# Mutating a nanobody against an Actinomycetes glyoxalase-family protein

The target is a glyoxalase/bleomycin resistance protein/dioxygenase from Actinomycetes.

Target sequence: MTGRWPALFSGWRENVVMVTFKINLLVVYTADLDACGEFYGRLGLRFTRERHGSGPEHLAATLADGSVLELYPARSGVPTGRLRLGLTVDPGTTEPPLPPGCHVLQDPDGRTVDLQVGIR

Starting nanobody sequence: QVQLVESGGGLVQAGGSLRLSCAASRRIGSLYIMAWFRQAPGKEREFVAKIGGSGGSTTYGDSVKGRFTISRDNAEYLVYLQMDSLKPEDTAVYYCAANLLGLLSDSEEAYDYWGQGTQVTVSS

Folding the sequences together gives this model.
């Protein structure tokens, strides 16, 4: 299966590339687990506290598509480095509320979050 | 809710220095973008400086760049503004502000919590 989004090339038939895998788990290491959890929680994620075996306590949230975002304490204080996340939420989800549209936020570890507040 | 209280204002001669402090009623950690604004008599409130939650991202207004330094101590719930090489034009009420959602903006509308302000007067 092939596809190229600029289907405007006149000599080509329009094709769609289907990606057969998805991201189902993202683990973000943070220098301040509670602050990071509160930040993403204010965007609308609902975390549970978890511990697997003898590992560290961390936070886990399941997104609408079934994928999982986990926040782990950074060992030796070295958090996940530069990361830019695009997230979409329904209107009225954030606390405090943000108007519909695109907003650029900075998380507690300095990562960029592109937040799309839906227009439905 | 977050309450912000500024301190360290006062009267200083031109060329002098002052250090302002902003104390929060709860741990500010790396959660909030924190900023200083100022308002001179008869003027609009003006952005002075901001600092990201991690403390590594700082931005300064053009009129204070190179003279003022913003810093934070998240363990002590404190944000500082070190003001050096003060000029009479720096005379104003200085306000501490907190940006709850981390919006990347220099506009006062991005800030949800404000202190009551501290007066800085720079004499000739």
């Amino acid at each position: 299966m092939t596809g190229r989004w600029p289907a405007l090339f006149s000599g080509w038939r329009e094709n769609v590339v289907m990606v057969t895998f998805k991201i189902n788990l993202l683990v973000v290491y943070t220098a301040d687990l509670d602050a990071c959890g509160e930040f993403y929680g204010r965007l609308g994620l609902r975390f549970t506290r978890e511990r697997h075996g003898s590992g560290p306590e961390h936070l886990a949230a399941t997104l609408a598509d079934g994928s999982v975002l986990e926040l782990y304490p950074a060992r030796s204080g070295v958090p996940t480095g530069r990361l830019r996340l695009g997230l979409t939420v329904d209107p009225g989800t954030t606390e405090p509320p943000l108007p519909p549209g695109c907003h650029v936020l900075q998380d507690p570890d300095g990562r960029t979050v592109d937040l799309q507040v839906g227009i439905r | 809710q977050v309450q912000l209280v500024e301190s360290g204002g006062g009267l200083v001669q031109a060329g002098g220095s002052l250090r302002l402090s902003c104390a929060a009623s709860r741990r500010i950690g790396s959660l909030y973008i924190m900023a200083w604004f100022r308002q001179a008599p008869g003027k609009e409130r003006e952005f002075v400086a901001k600092i990201g939650g991690s403390g590594g991202s700082t931005t300064y207004g053009d009129s204070v760049k190179g003279r003022f330094t913003i810093s934070r101590d998240n363990a002590e719930y404190l944000v500082y503004l070190q003001m050096d090489s003060l000029k009479p034009e720096d005379t104003a009420v200085y306000y501490c502000a907190a940006n709850l959602l981390g919006l990347l903006s220099d506009s006062e509308e991005a800030y949800d919590y404000w202190g009551q302000g501290t007066q800085v007067t720079v004499s000739s």

All structures and binding outcomes here are computed, not measured.

## 1. S30G+G52D

The binder's Ser30, in CDR1, rests against target Pro108, while Gly52, in CDR2, grazes target Gln106. Judged against the starting nanobody, our first reference, this design's predicted hold is far looser. No reliable binding arrangement emerges, so neither mutation can be singled out.

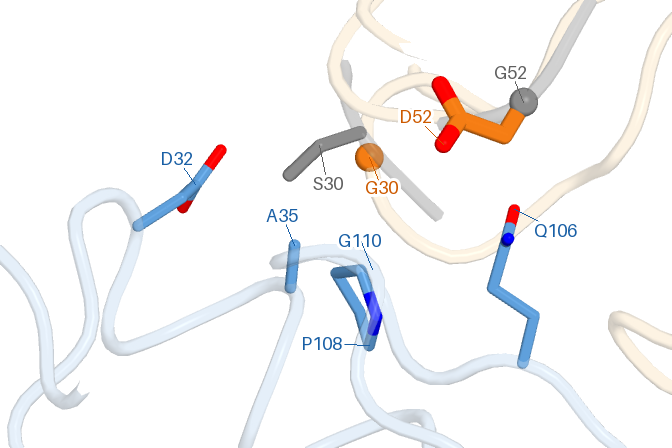
S30G+G52D overlaid on the reference pose, with old side chains gray, new ones orange and target residues, including Gln106 and Pro108, blue. In every panel, a dashed line is a polar contact in that particular model; the discussion ignores those that don't recur across predictions.

## 2. S54V+G102R

Ser54 in CDR2 shares a backbone hydrogen bond with target Pro108 and touches Asp109; Gly102 in CDR3 bonds likewise with target Gln106. Bearing both mutations, the binder is predicted to bind more strongly and becomes the reference.

Val54 loses its backbone bond but lies against target Pro108, Asp109 and Gly110. Arg102 keeps its backbone bond, reaches target Phe39 and Pro108, and hydrogen-bonds through its side chain to the backbone of Gln106 and Asp107. Arginine's length and hydrogen-bond donors plausibly suit this site, though either mutation could drive the gain.

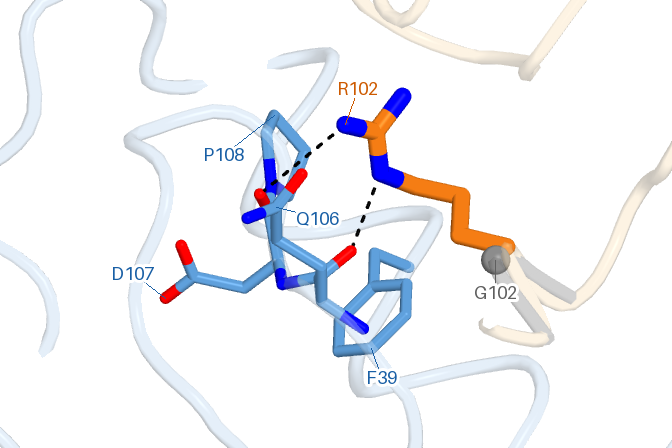
G102R beside target Phe39, Gln106, Asp107 and Pro108.

## 3. R102L

Leucine replaces Arg102, which touches target Phe39 and bonds to the Gln106 and Asp107 backbone. Think of R102L as a large downgrade to predicted binding. The design finds no dependable placement, perhaps because leucine's side chain cannot form hydrogen bonds.

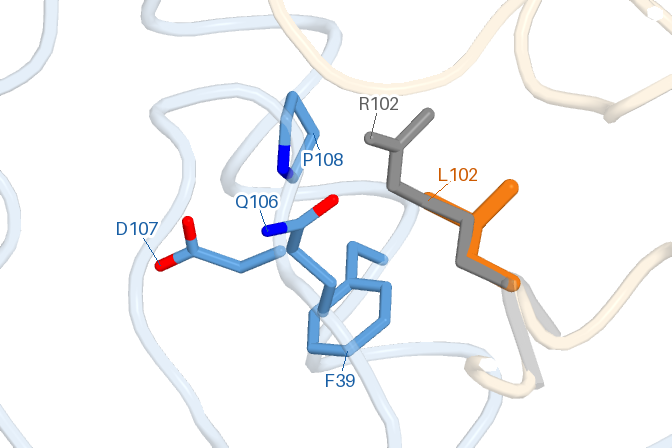
R102L with target Phe39, Gln106, Asp107 and Pro108.

## 4. L31A

Leu31 in CDR1 leans on Ala35 and Glu38 in a target helix. Grafting L31A onto the reference improves its modelled grip, and the mutation is carried forward. Alanine touches the same residues, and binder Val54 now reaches target Gln106. A smaller side chain may let the binder settle closer.

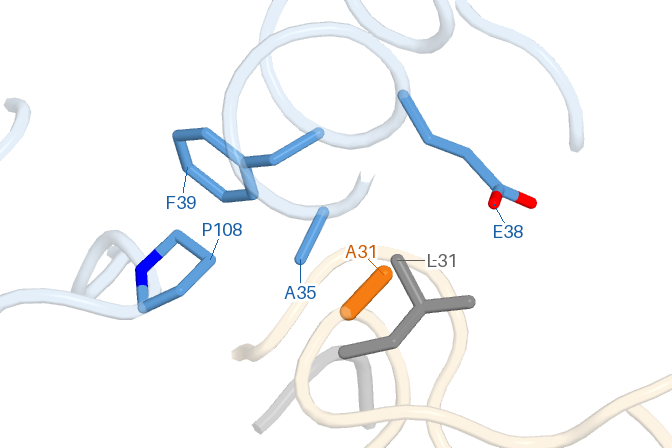
L31A near target Ala35, Glu38, Phe39 and Pro108.

## 5. L100P+L104F

In CDR3, Leu100 contacts target Arg42 and Pro96, while Leu104 pairs its backbone with target Val104 and touches Gln106. Against the reference, these mutations are predicted to make a far poorer binder. No convincing complex forms. Proline may distort the loop, or phenylalanine may crowd the target strand.

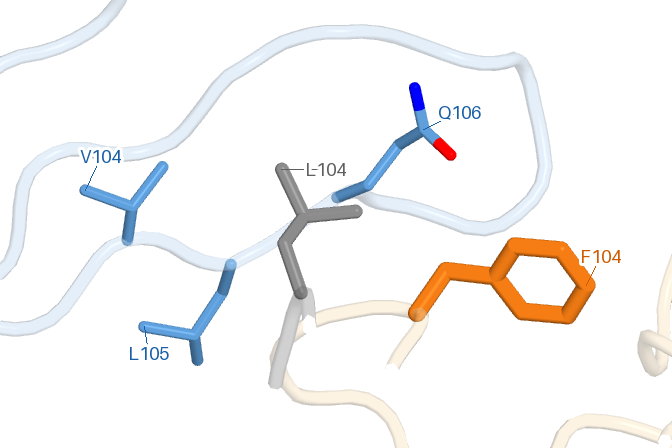
L104F overlaid on the reference pose, beside target Val104, Leu105 and Gln106.

## 6. V54R+R102N

Val54 sits against target Gln106, Asp109 and Gly110, and Arg102 bonds to the target backbone nearby. The design's computed hold is far looser than the reference's. Its placement is uncertain, leaving no contacts to explain the loss.

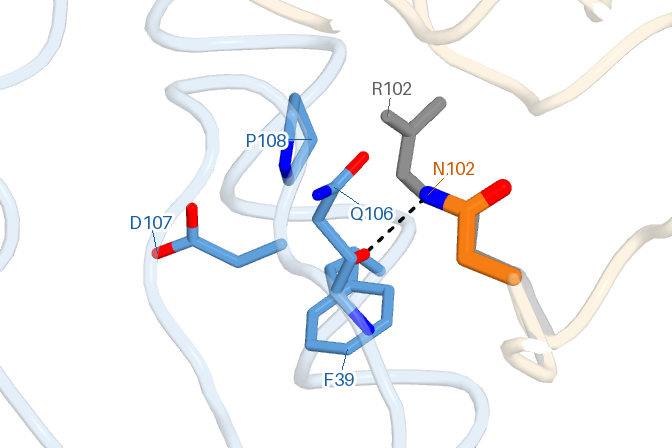
R102N among target Phe39, Gln106, Asp107 and Pro108.

## 7. Y32Q+L104I

Tyr32 in CDR1 hydrogen-bonds to target Arg42, and Leu104 lies along target Val104 and Gln106. With these mutations, the binder is expected to bind more strongly and becomes the reference.

Ile104 keeps the backbone pairing and adds contact with target Leu105, whereas Gln32 only brushes target Glu38. Binder Ser30 gains a hydrogen bond to Glu38, and binder Leu103 leaves target Leu98. Isoleucine's preference for extended backbones may help, but neither mutation is tested alone.

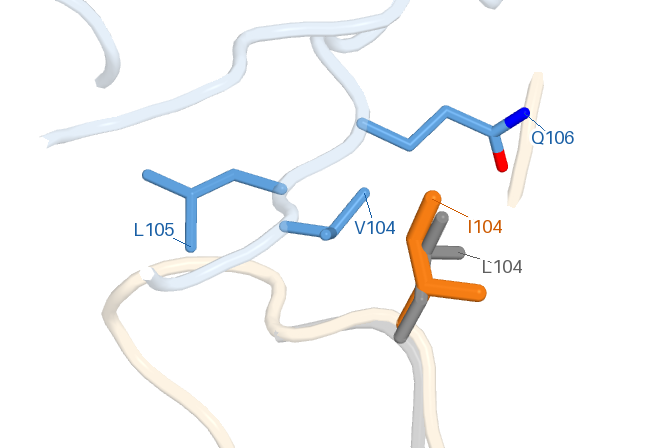
L104I alongside target Val104, Leu105 and Gln106.

## 8. I28S+R102N

Ile28 in CDR1 bonds through its backbone to target Arg42; Arg102 bonds to target Gln106 and Asp107. This pair is a large downgrade to predicted binding. Ser28 makes no lasting contact, Asn102 misses Asp107, and binder Ser30 loses its bonds to target Glu38. Weaker anchoring of both loops is a likely cause.

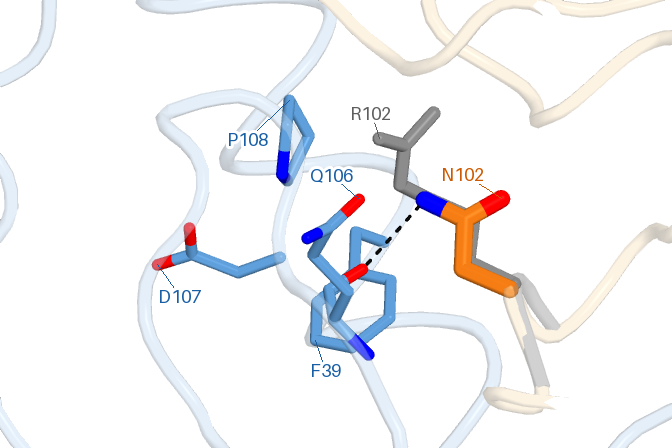
R102N near target Phe39, Gln106, Asp107 and Pro108.

## 9. A31Y+L103T

Ala31 touches target Ala35 and bonds through its backbone to Glu38; Leu103 in CDR3 meets target Leu105. Grafting both mutations onto the reference greatly loosens its predicted grip.

Tyr31 touches target Ala35 and Pro108, CDR1 loses hydrogen bonds to Glu38 and Arg42, and Thr103 only skims the target strand. Added bulk at 31 and reduced hydrophobic surface at 103 could each contribute.

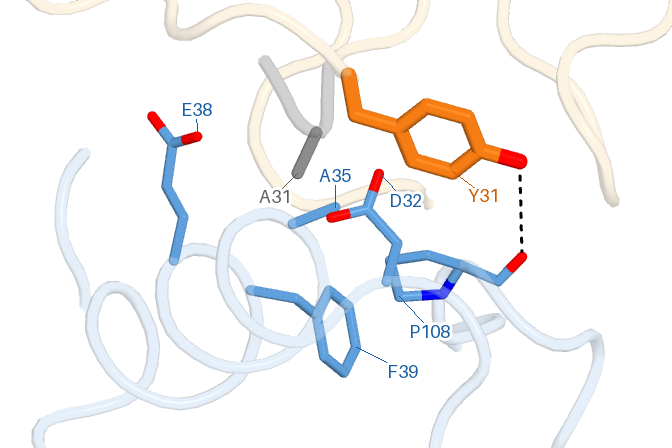
A31Y with target Ala35, Glu38, Phe39 and Pro108.

## 10. R102N

Arg102, bonded to the backbone of target Gln106 and Asp107, now changes to asparagine alone. The prediction is a far poorer binder than the reference.

Asn102 retains target Phe39 and Gln106 but loses Asp107 and Pro108. Despite new contacts elsewhere, binder Ser30 and Ala31 also lose their bonds to target Glu38. Polarity without arginine's reach appears insufficient.

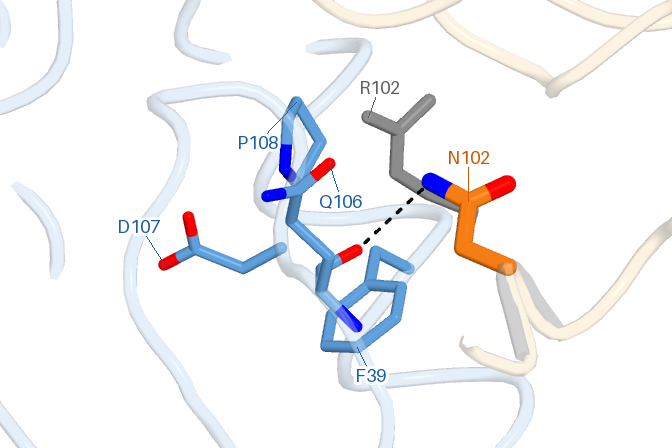
R102N facing target Phe39, Gln106, Asp107 and Pro108.

## 11. R102F+L103M

Arg102 lies against target Phe39, Asp107 and Pro108, and Leu103 against target Leu105. Compared with the reference, the modelled hold is far looser. No trustworthy arrangement appears. Phenylalanine's lack of side-chain hydrogen bonds may matter, though methionine's share is unknown.

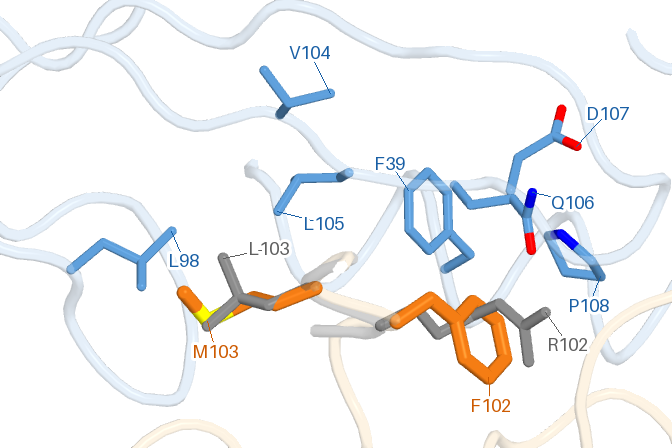
R102F+L103M with target Phe39, Leu98 and Val104 through Pro108.

## 12. G53R

Gly53 in CDR2 makes only glancing contact with target Pro108. Bearing G53R, the binder is predicted to bind much less strongly. It has no well-defined position on the target; possibly the loop needs glycine's small size or flexibility.

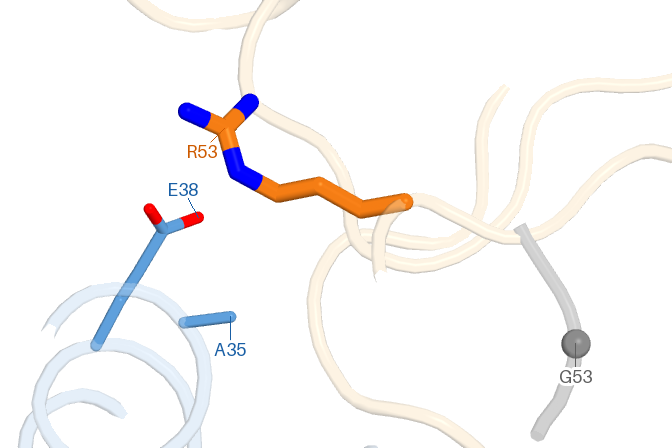
G53R overlaid on the reference pose, near target Ala35 and Glu38.

## 13. A31Y+I104V

Ala31 contacts target Ala35 and Glu38, and Ile104 follows the target strand from Val104 to Gln106. Think of this pair as a downgrade to computed binding.

Both new residues keep those neighbours, but binder positions 30 and 31 lose hydrogen bonds to target Glu38, and Arg102 loses its bond to target Asp107. Tyrosine may crowd the helix, although its effect is not isolated.

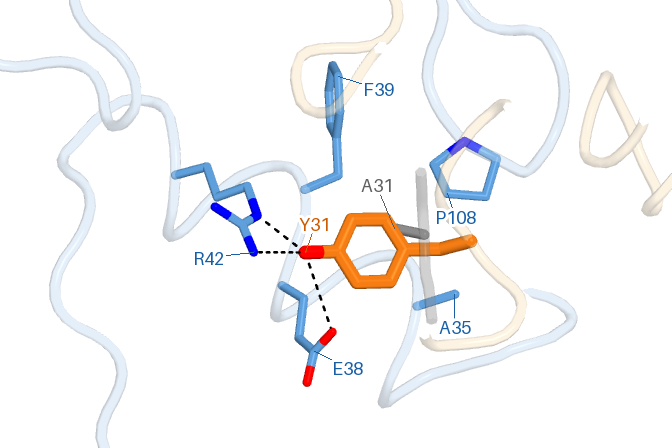
A31Y beside target Ala35, Glu38, Phe39 and Arg42.

## 14. A31P+G53D

Ala31 bonds through its backbone to target Glu38, while Gly53 grazes target Pro108. Adding these mutations to the reference greatly loosens its modelled grip.

Pro31 gains contacts, including target Phe39 and Arg42, but it and binder Ser30 stop bonding to Glu38. Asp53 finds no steady partner. Proline's missing backbone NH, or the loss of Gly53, could be responsible.

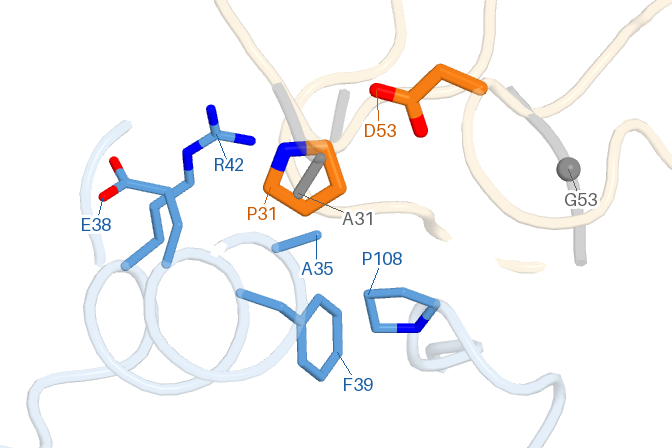
A31P+G53D near target Ala35, Glu38, Phe39, Arg42 and Pro108.

## 15. G55Y+R102G

Gly55 in CDR2 shares a backbone bond with target Pro108, which binder Arg102 also touches. Against the reference, the design is predicted to be a far poorer binder.

The nanobody shifts: Tyr55 hardly meets the target, and Gly102 keeps only its backbone bond to target Gln106. New interactions, including a salt bridge from binder Arg27 to target Glu95, apparently cannot compensate.

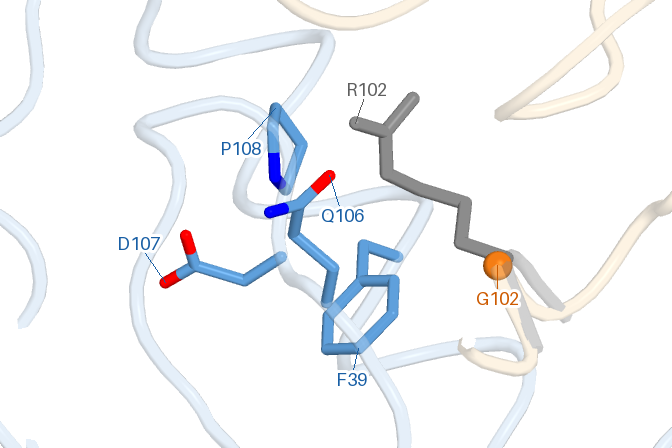
R102G with target Phe39, Gln106, Asp107 and Pro108.

## 16. L100I+R102L

Leu100 rests on target Arg42 and Pro96, and Arg102 bonds to target Gln106 and Asp107. The predicted hold is far looser than the reference's.

Ile100 keeps its neighbours, and Leu102 occupies arginine's site without its side-chain hydrogen bonds. CDR1 also loses bonds to the target helix. Together with design 3, this suggests that filling the site is not enough.

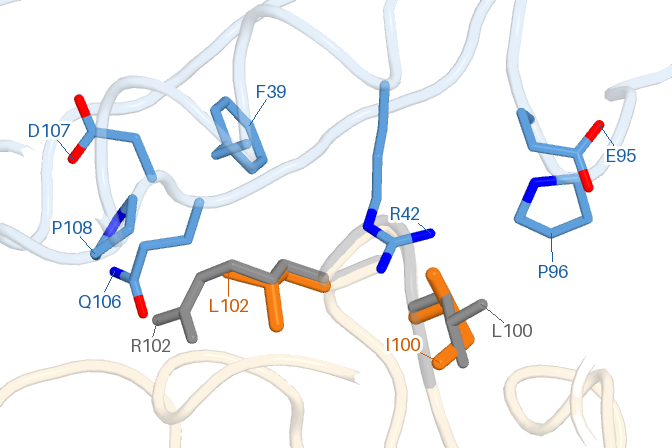
L100I+R102L among target Phe39, Arg42, Pro96, Gln106 and Asp107.

## 17. V54L

Val54 contacts target Gln106, Asp109 and Gly110. Bearing V54L, the binder is expected to bind less strongly. Leu54 loses Gln106, and binder Gly55 loses its backbone bond to target Pro108, although binder Leu103 gains contacts. The longer side chain may push CDR2 out of position.

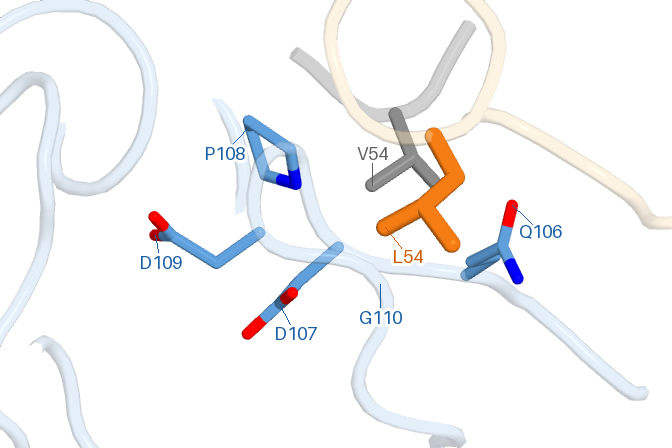
V54L beside target Gln106 through Gly110.

## What this target wants from a binder

The best is design 7, carrying L31A+Y32Q+S54V+G102R+L104I. It is predicted to bind far better than the start, with a confidently modelled interface.

Final sequence: QVQLVESGGGLVQAGGSLRLSCAASRRIGSAQIMAWFRQAPGKEREFVAKIGGVGGSTTYGDSVKGRFTISRDNAEYLVYLQMDSLKPEDTAVYYCAANLLRLISDSEEAYDYWGQGTQVTVSS

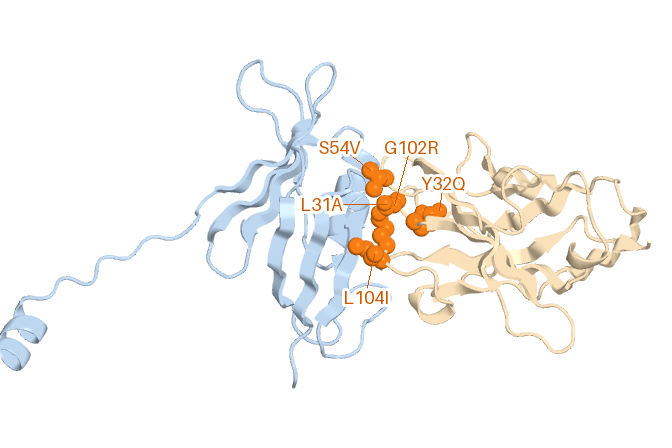
The final complex, with the target pale blue, the binder pale orange and side chains that differ from the start as orange spheres.

The predictions favor a CDR3 whose backbone pairs with target Val104 and Gln106. The clearest preference is arginine at binder position 102, which reaches target Phe39 and bonds to the Gln106 and Asp107 backbone. Around it, the favored design has aliphatic side chains: leucines at 100, 101 and 103 cover target Arg42, Pro96, Leu98 and Leu105, and isoleucine at 104 follows the strand.

In CDR1, they favor a small alanine at 31, with the loop hydrogen-bonded to target Glu38 and Arg42. In CDR2, they favor a compact valine at 54 between glycines, against the target's Pro108 to Gly110 segment.

Single mutations argue against leucine or asparagine at 102, arginine at 53, and leucine at 31 or 54. Tyrosine at 31 and proline at 31 or 100 also look unfavorable in the predictions, but that evidence comes only from paired mutations.